The target was a ferredoxin from Aerococcaceae, a member of a family of small iron-sulfur proteins that carry electrons. Its binding site comprised a cysteine-containing loop, the helical turns on either side, and neighbouring loop and strand residues.

Target sequence: MKFFVKTEKCIACGRCYLNYPDIFDSTDEGIAFVKETANEKDHTASRNVVYECPTRAIQMVEPDAQV

Starting design, a 94-residue minibinder: SKFHKSKKYKKIVKIFKKFYKKLVKNAKNKKKVKKAAEEFLKELRKEIEKAGLKEIDMDDIEKQIREKAEKGMFRELLETLFDLNIKIYYAIFN

The two are predicted to dock like this:
């Protein structure tokens, strides 16, 4: 399972990348993105970020799903 | 609309991001956190007033942020900032 950020929905509130800095980082403009080195080992605790995002900009997807 | 969001809100987001960086860097140093909070509140009040966002009670916000910064309540300060950022977003795009 991997995280994906719909950047057009992100309002740059800072919650995801300040609460889960091992998974998320931000652009200079504050828009969230998933780090290439993101550790997916603790999916249970970090899964709450999908729910906590105020605009639901963050999703979990299958790593080898066809997109 | 998304177009208006990106113009007005970007300036406010930069003010928040500057404070977030200082908080993460200086979390254990109350004096530096308090100084960063004062800089943040000064810049934010200016932008809130320019934007005419009268539903944002800056006096209450300053009181909350100063109190949490003084007491070293790092997690509570972050949650206050997240909630404030969200409130400002919806005040702009209501």
């Amino acid at each position: 399972m991997k995280f994906f950020v719909k950047t057009e929905k992100c309002i740059a509130c800072g919650r995801c990348y300040l609460n889960y800095p091992d998974i998320f980082d931000s652009t200079d403009e504050g828009i969230a993105f998933v780090k290439e080195t993101a550790n997916e080992k603790d999916h249970t605790a970090s899964r709450n970020v999908v729910y906590e995002c105020p605009t639901r900009a963050i999703q979990m997807v299958e790593p080898d799903a066809q997109v | 609309s998304k177009f208006h969001k990106s113009k007005k809100y970007k300036k406010i987001v930069k003010i928040f991001k500057k404070f977030y960086k200082k908080l993460v860097k200086n979390a254990k140093n109350k004096k530096k956190v308090k100084k960063a909070a004062e800089e943040f509140l000064k810049e934010l009040r200016k932008e809130i007033e320019k934007a005419g966002l009268k539903e944002i009670d800056m006096d209450d916000i300053e009181k909350q942020i100063r109190e949490k910064a003084e007491k070293g309540m790092f997690r509570e300060l972050l949650e206050t900032l997240f909630d404030l950022n969200i409130k400002i977003y919806y005040a702009i795009f209501n």

The binder initially met the site through its first and fourth helices. Each variant was built from the incumbent, the best design so far, and compared with it. All structures and effects on binding came from computation, and none was measured experimentally.

## Methionine at position 4

The first variant had methionine in place of His4, a binder loop residue with no steady target contact. Computed binding went up, and the variant became the incumbent. Met4 lay against the target's Glu29, while the binder's Ser1 and Phe3 gained contacts and its Tyr9 and Asn85 each lost one. A hydrophobic side chain may have helped settle the N-terminal loop on the target.

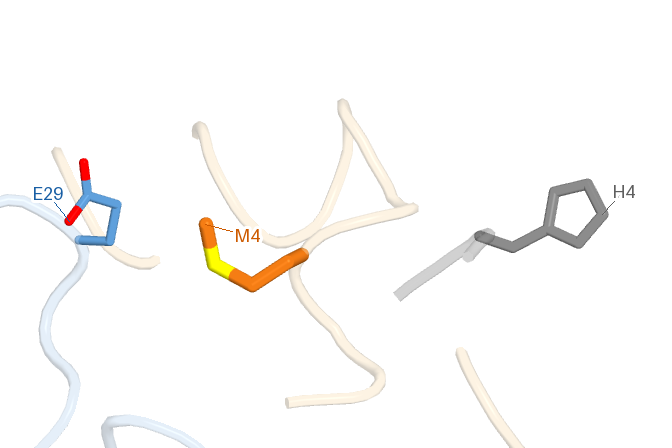
Methionine (orange) in place of His4 (gray, from the old binder laid onto the new pose), with the target's Glu29 (blue). The close-ups each come from a single predicted structure, whose polar contacts are dashed; the text counts only contacts that most of the models share.

## Tryptophan at position 9

Tryptophan was tried in place of Tyr9, which hydrogen-bonded from helix 1 to the backbone of the target's Ile11. This variant was predicted to bind worse. The bond survived, but the binder's Ser1 and Phe3 lost contacts, suggesting that the change unsettled the nearby loop.

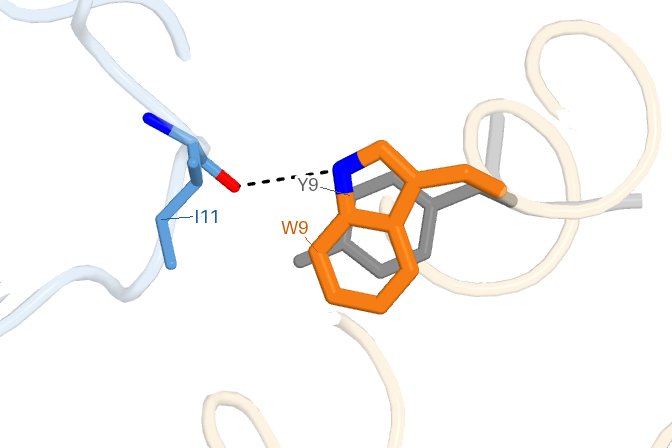
Tryptophan in place of Tyr9, beside the target's Ile11.

## Isoleucine at position 89

Tyr89, in helix 4, rested on the target's Ile11. With isoleucine in its place, computed binding went down. Ile89 still reached that residue, but the binder's Phe3 left the target's Ala12 and Ile31. A broad ring may support this packing better than a short, branched chain.

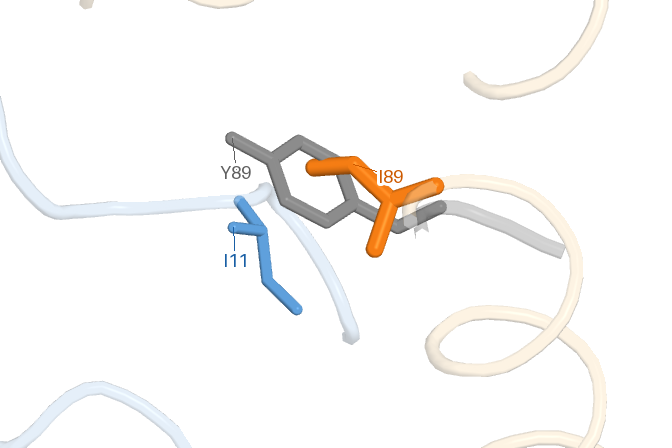
Isoleucine in place of Tyr89, with the target's Ile11.

## Asparagine at position 2

Asparagine was put in place of Lys2, a loop residue that only grazed the target's Glu8. The variant was predicted to bind better and became the incumbent. Asn2 touched the same glutamate just as lightly, so the contacts did not explain the gain.

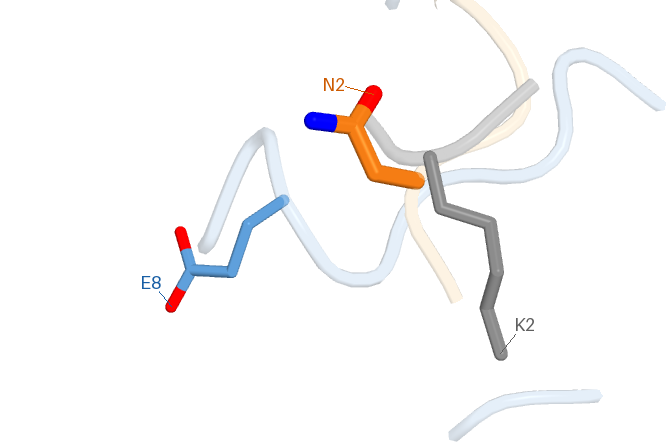
Asparagine in place of Lys2, near the target's Glu8.

## Alanine at 13 and valine at 86

This variant combined alanine in place of Val13 with valine in place of Ile86, residues that lay against the target's Ala12 and Pro54, respectively. Computed binding fell. Val86 kept its contact, but Ala13 scarcely reached its partner, and the binder's Phe3 and Met4 lost packing. Reduced hydrophobic bulk was a plausible cause, though neither mutation was tested alone.

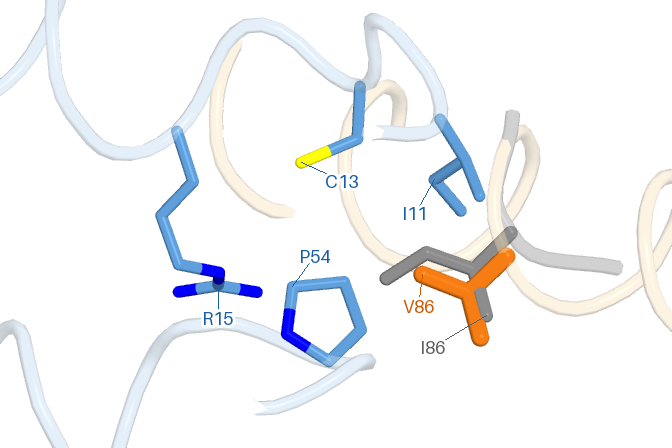
Valine in place of Ile86, with the target's Ile11, Cys13, Arg15 and Pro54.

## Lysine at position 20

Lysine was introduced in place of Tyr20, a helix 1 residue that covered the target's Cys13, Gly14 and Leu18 and hydrogen-bonded to the Cys13 backbone. Predicted binding was worse. Lys20 preserved the bond but packed only against Leu18, probably because a narrow chain cannot cover the backbone exposed around a glycine as a ring can.

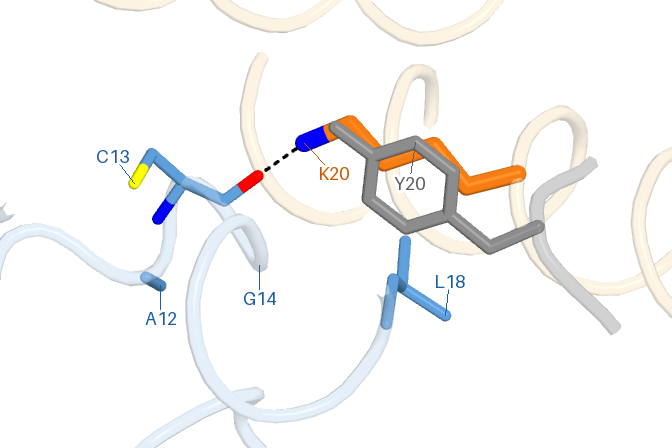
Lysine in place of Tyr20, with the target's Cys13, Gly14 and Leu18.

## Aspartate at position 90

Tyr90, in helix 4, brushed the target's Pro54 and Thr55. Aspartate in its place left computed binding about the same, and the incumbent stayed. Asp90 made no lasting contact, which suggested that the ring had contributed little.

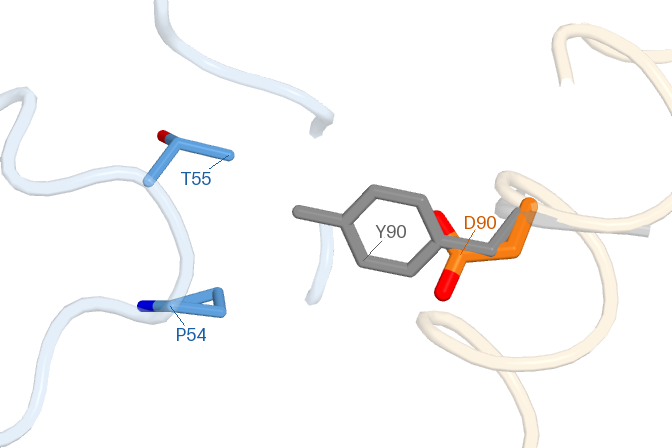
Aspartate in place of Tyr90, near the target's Pro54 and Thr55.

## Histidine at position 82

Histidine was tested in place of Phe82, which packed from helix 4 against the target's Gly14, Arg15 and Leu18. Computed binding went down sharply. The complex could not be modelled with confidence, so no new contacts could be assigned. The smaller, polar ring presumably suited this patch poorly, since burying it would cost favourable interactions with water.

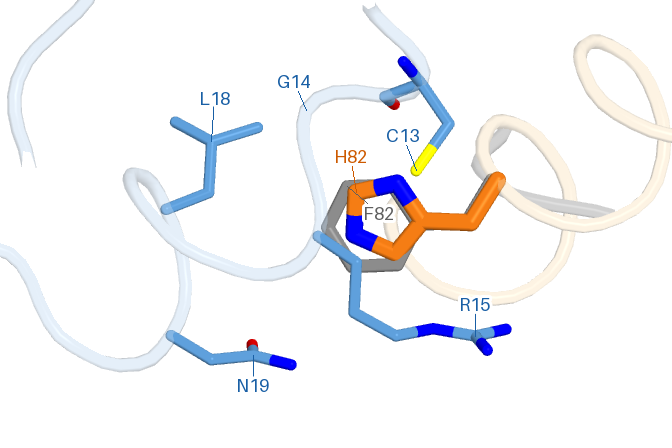
Histidine in place of Phe82, with the target's Gly14, Arg15 and Leu18.

## Arginine at position 20

Another variant placed arginine in place of Tyr20, the ring over the target's Cys13, Gly14 and Leu18. It was predicted to bind worse. Arg20 hydrogen-bonded to the target's Cys13 backbone and Tyr17 but, like lysine, packed only on Leu18. The extra bond apparently did not make up for the lost coverage.

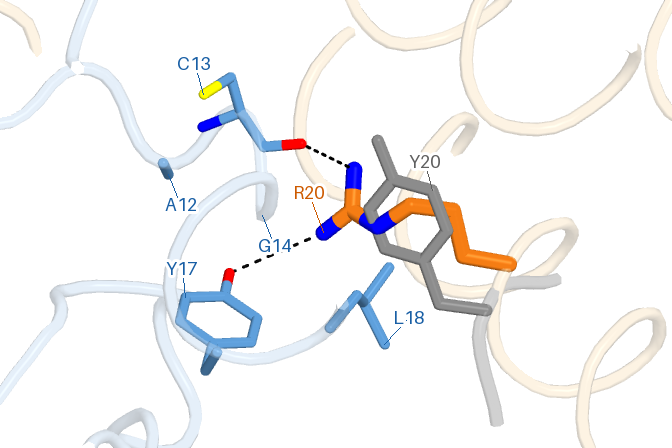
Arginine in place of Tyr20, with the target's Cys13, Gly14, Tyr17 and Leu18.

## Glutamine at 9 and phenylalanine at 20

Glutamine in place of Tyr9 was paired with phenylalanine in place of Tyr20. The tyrosines had bonded to the backbone of the target's Ile11 and Cys13, respectively. Computed binding declined. Gln9 kept its bond, although the binder's Phe3 lost packing, as it had with Trp9. Phe20, lacking a hydroxyl, retained the target's Gly14 and Leu18 but lost Cys13. Either mutation could have been responsible.

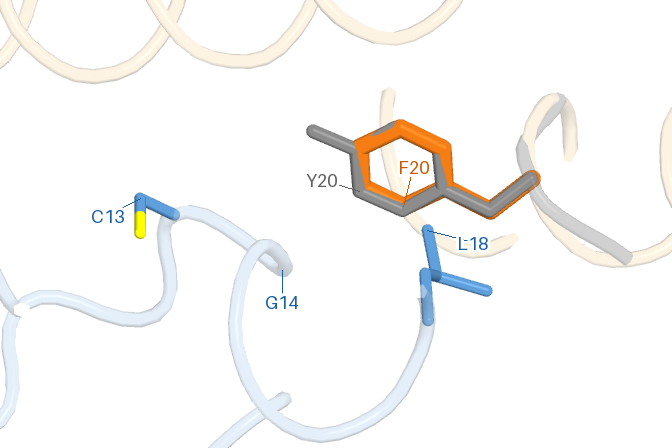
Phenylalanine in place of Tyr20, with the target's Cys13, Gly14 and Leu18.

## Asparagine at position 79

Glu79, in helix 4, formed a salt bridge with the target's Arg15. With asparagine in its place, predicted binding was essentially unchanged, and the mutation was not kept. Asn79 had no steady partner, but the binder's Asp83 still paired with the arginine, perhaps making a second bridge dispensable.

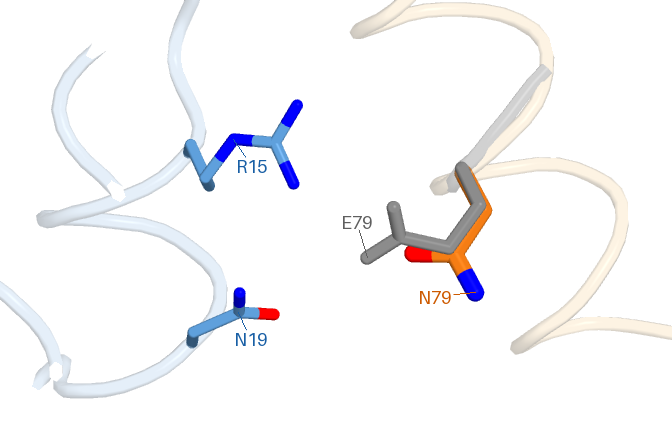
Asparagine in place of Glu79, near the target's Arg15 and Asn19.

## Asparagine at position 1

Asparagine was tried in place of Ser1, which in this incumbent lightly touched the target's Glu8 and Cys10. Computed binding went down. Asn1 grazed only Glu8. Serine may fit more closely beside Cys10, though such faint contacts offered little explanation.

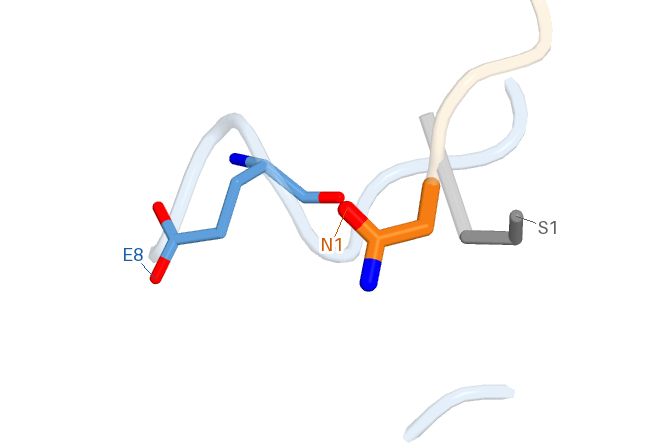
Asparagine in place of Ser1, near the target's Glu8.

## Asparagine at 17 and lysine at 20

Asparagine in place of Lys17 accompanied lysine in place of Tyr20. From helix 1, Lys17 had hydrogen-bonded to the target's Ser26 and Thr27 backbone and lain against Asp28, while Tyr20 covered Cys13, Gly14 and Leu18. The pair was predicted to bind worse. Asn17 made only glancing contacts, and Lys20 again lost coverage. Because Lys20 alone had been unfavourable, the asparagine's effect remained uncertain.

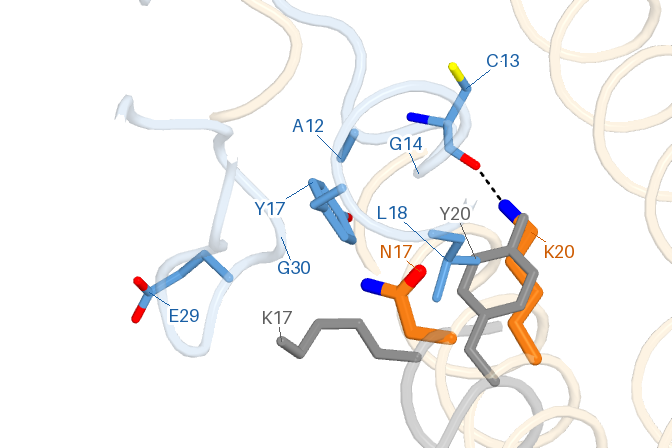
Asparagine in place of Lys17 and lysine in place of Tyr20, with the target's Cys13, Gly14, Tyr17, Leu18, Glu29 and Gly30.

## Leucine at position 4

Leucine was put in place of Met4, which by now touched the target's Glu29 and Ile31. Computed binding held about level, and methionine stayed. Leu4 contacted only Glu29, suggesting that either hydrophobic chain would serve.

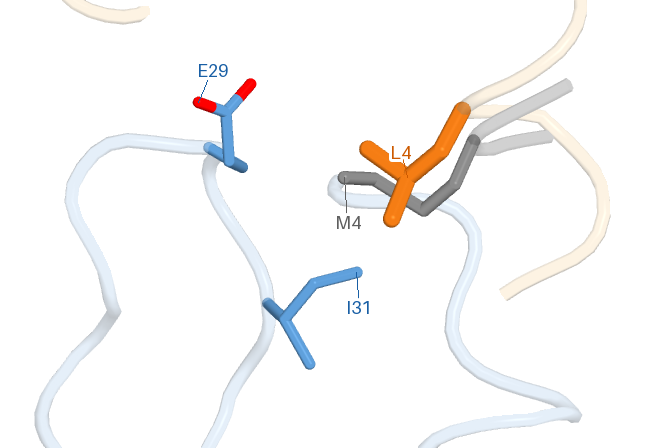
Leucine in place of Met4, with the target's Glu29 and Ile31.

## Leucine at position 17

This variant had leucine in place of Lys17, whose partners were the target's Ser26, Thr27 and Asp28. Computed binding rose, making it the incumbent. Leu17 gave up the hydrogen bonds and packed against the target's Tyr17 and Gly30. Exposed hydrogen bonds compete with water, so burying nonpolar surface may have been worth more.

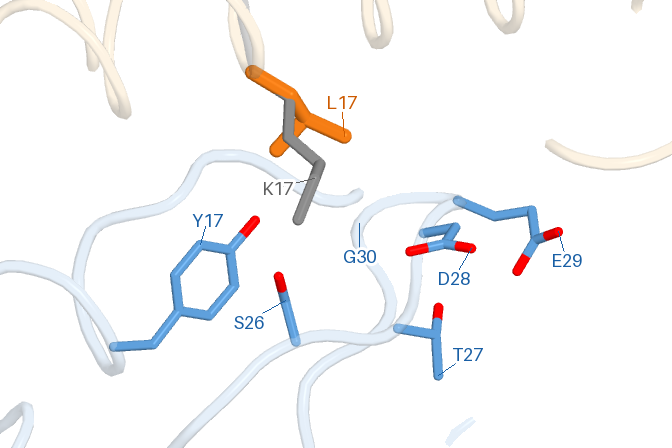
Leucine in place of Lys17, with the target's Tyr17, Ser26, Thr27, Asp28 and Gly30.

## Alanine at 3 and threonine at 86

Alanine in place of Phe3 was combined with threonine in place of Ile86. Phe3 had touched the target's Cys10, Ile11, Ala12 and Ile31, and Ile86 its Pro54. The variant was predicted to bind better, and both mutations were carried forward. Ala3 touched only Ile11, and Thr86 kept Pro54. The binder's Ser1 and Asn2 gained hydrogen bonds to the backbone of the target's Cys10 and Glu8, although its Leu17 and Tyr20 lost some packing. Removing the ring may have let the loop lie closer, but the two effects could not be separated.

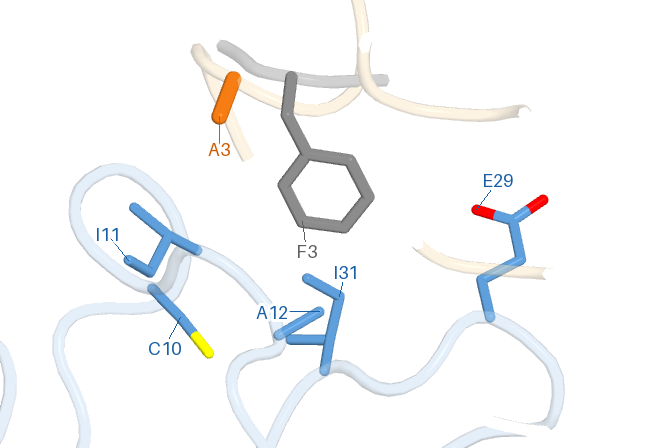
Alanine in place of Phe3, with the target's Cys10, Ile11, Ala12 and Ile31.

## Phenylalanine at position 90

Phenylalanine was tested in place of Tyr90, still in light contact with the target's Pro54 and Thr55. Predicted binding hardly moved, and tyrosine was retained. Phe90 merely skimmed Pro54, as befitted a position at the rim of the interface.

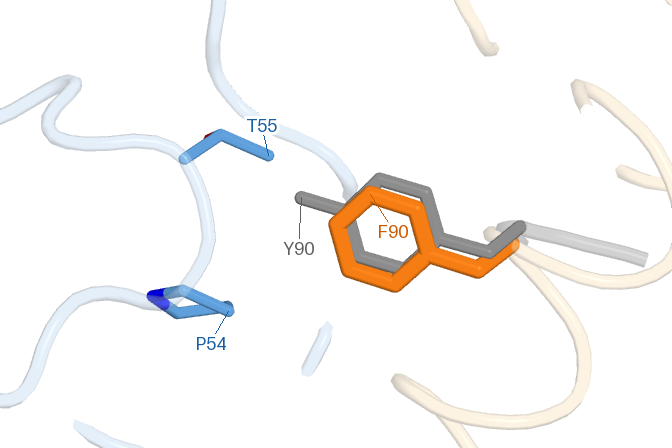
Phenylalanine in place of Tyr90, near the target's Pro54 and Thr55.

## Alanine at 10 and lysine at 90

Alanine in place of Lys10, in helix 1, came with lysine in place of Tyr90. The former residue had grazed the target's Glu29, and the latter its Pro54 and Thr55. Computed binding went down. Neither replacement held a contact, and the binder's Ser1 and Asn2 lost their hydrogen bonds. The looser terminus may explain the decline, which could not be assigned to either mutation.

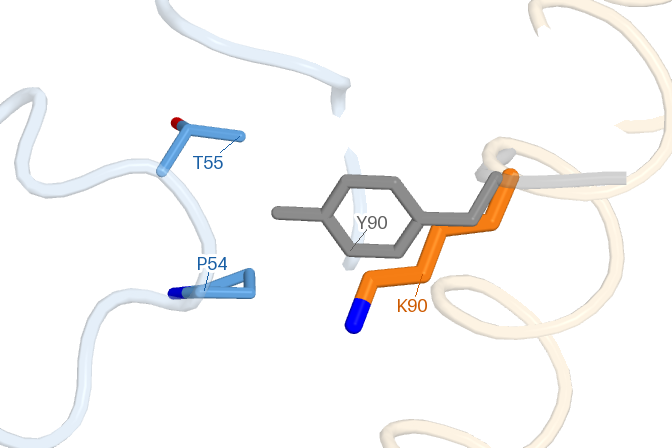
Lysine in place of Tyr90, near the target's Pro54 and Thr55.

## Serine at position 29

Serine was introduced in place of the binder's Asn29, a loop residue without steady target contact. Computed binding stayed much the same, as expected with Ser29 also clear of the target, and the incumbent stood.

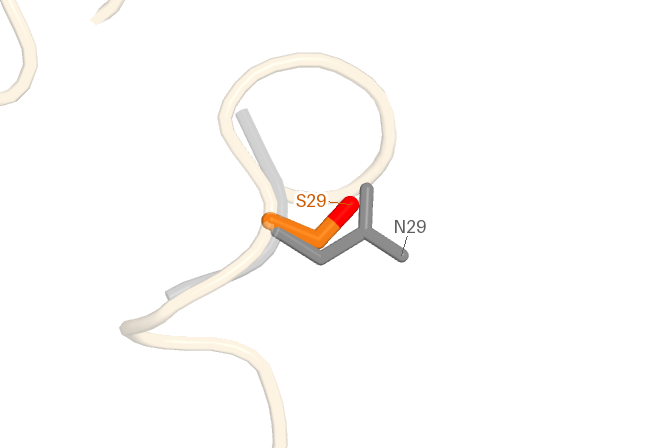
Serine in place of Asn29, with no target residue close enough to be drawn.

## The resulting design

The best design carried Asn2, Ala3, Met4, Leu17 and Thr86. It was predicted to bind far better than the starting design, with a confidently modelled interface.

Final sequence: SNAMKSKKYKKIVKIFLKFYKKLVKNAKNKKKVKKAAEEFLKELRKEIEKAGLKEIDMDDIEKQIREKAEKGMFRELLETLFDLNTKIYYAIFN

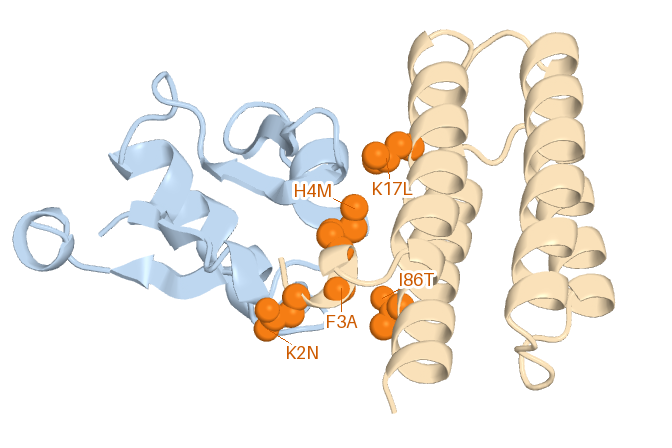
The final complex, with the target in pale blue, the binder in pale orange and the mutated side chains as orange spheres.

The predictions favoured aromatic binder residues along the target's stretch from Ile11 to Leu18: phenylalanine at 82 against Gly14, Arg15 and Leu18, tyrosine at 20 on Cys13 and Leu18, and tyrosines at 9 and 89 on Ile11. They also favoured leucine at 17, finally against the target's Glu29 and Gly30, and methionine or leucine at 4. The preferred terminus, Ser1, Asn2 and Ala3, hydrogen-bonded to the target's backbone, though Ala3 was supported only together with Thr86. The binder's Asp83 paired with the target's Arg15 and its Arg75 with Asn19, but neither was varied. Binder positions 29, 79 and 90 tolerated the single mutations tried.

The predictions argued most strongly against histidine at 82, and also against lysine or arginine at 20, tryptophan at 9, isoleucine at 89, asparagine at 1, and shrinking 13 and 86 together.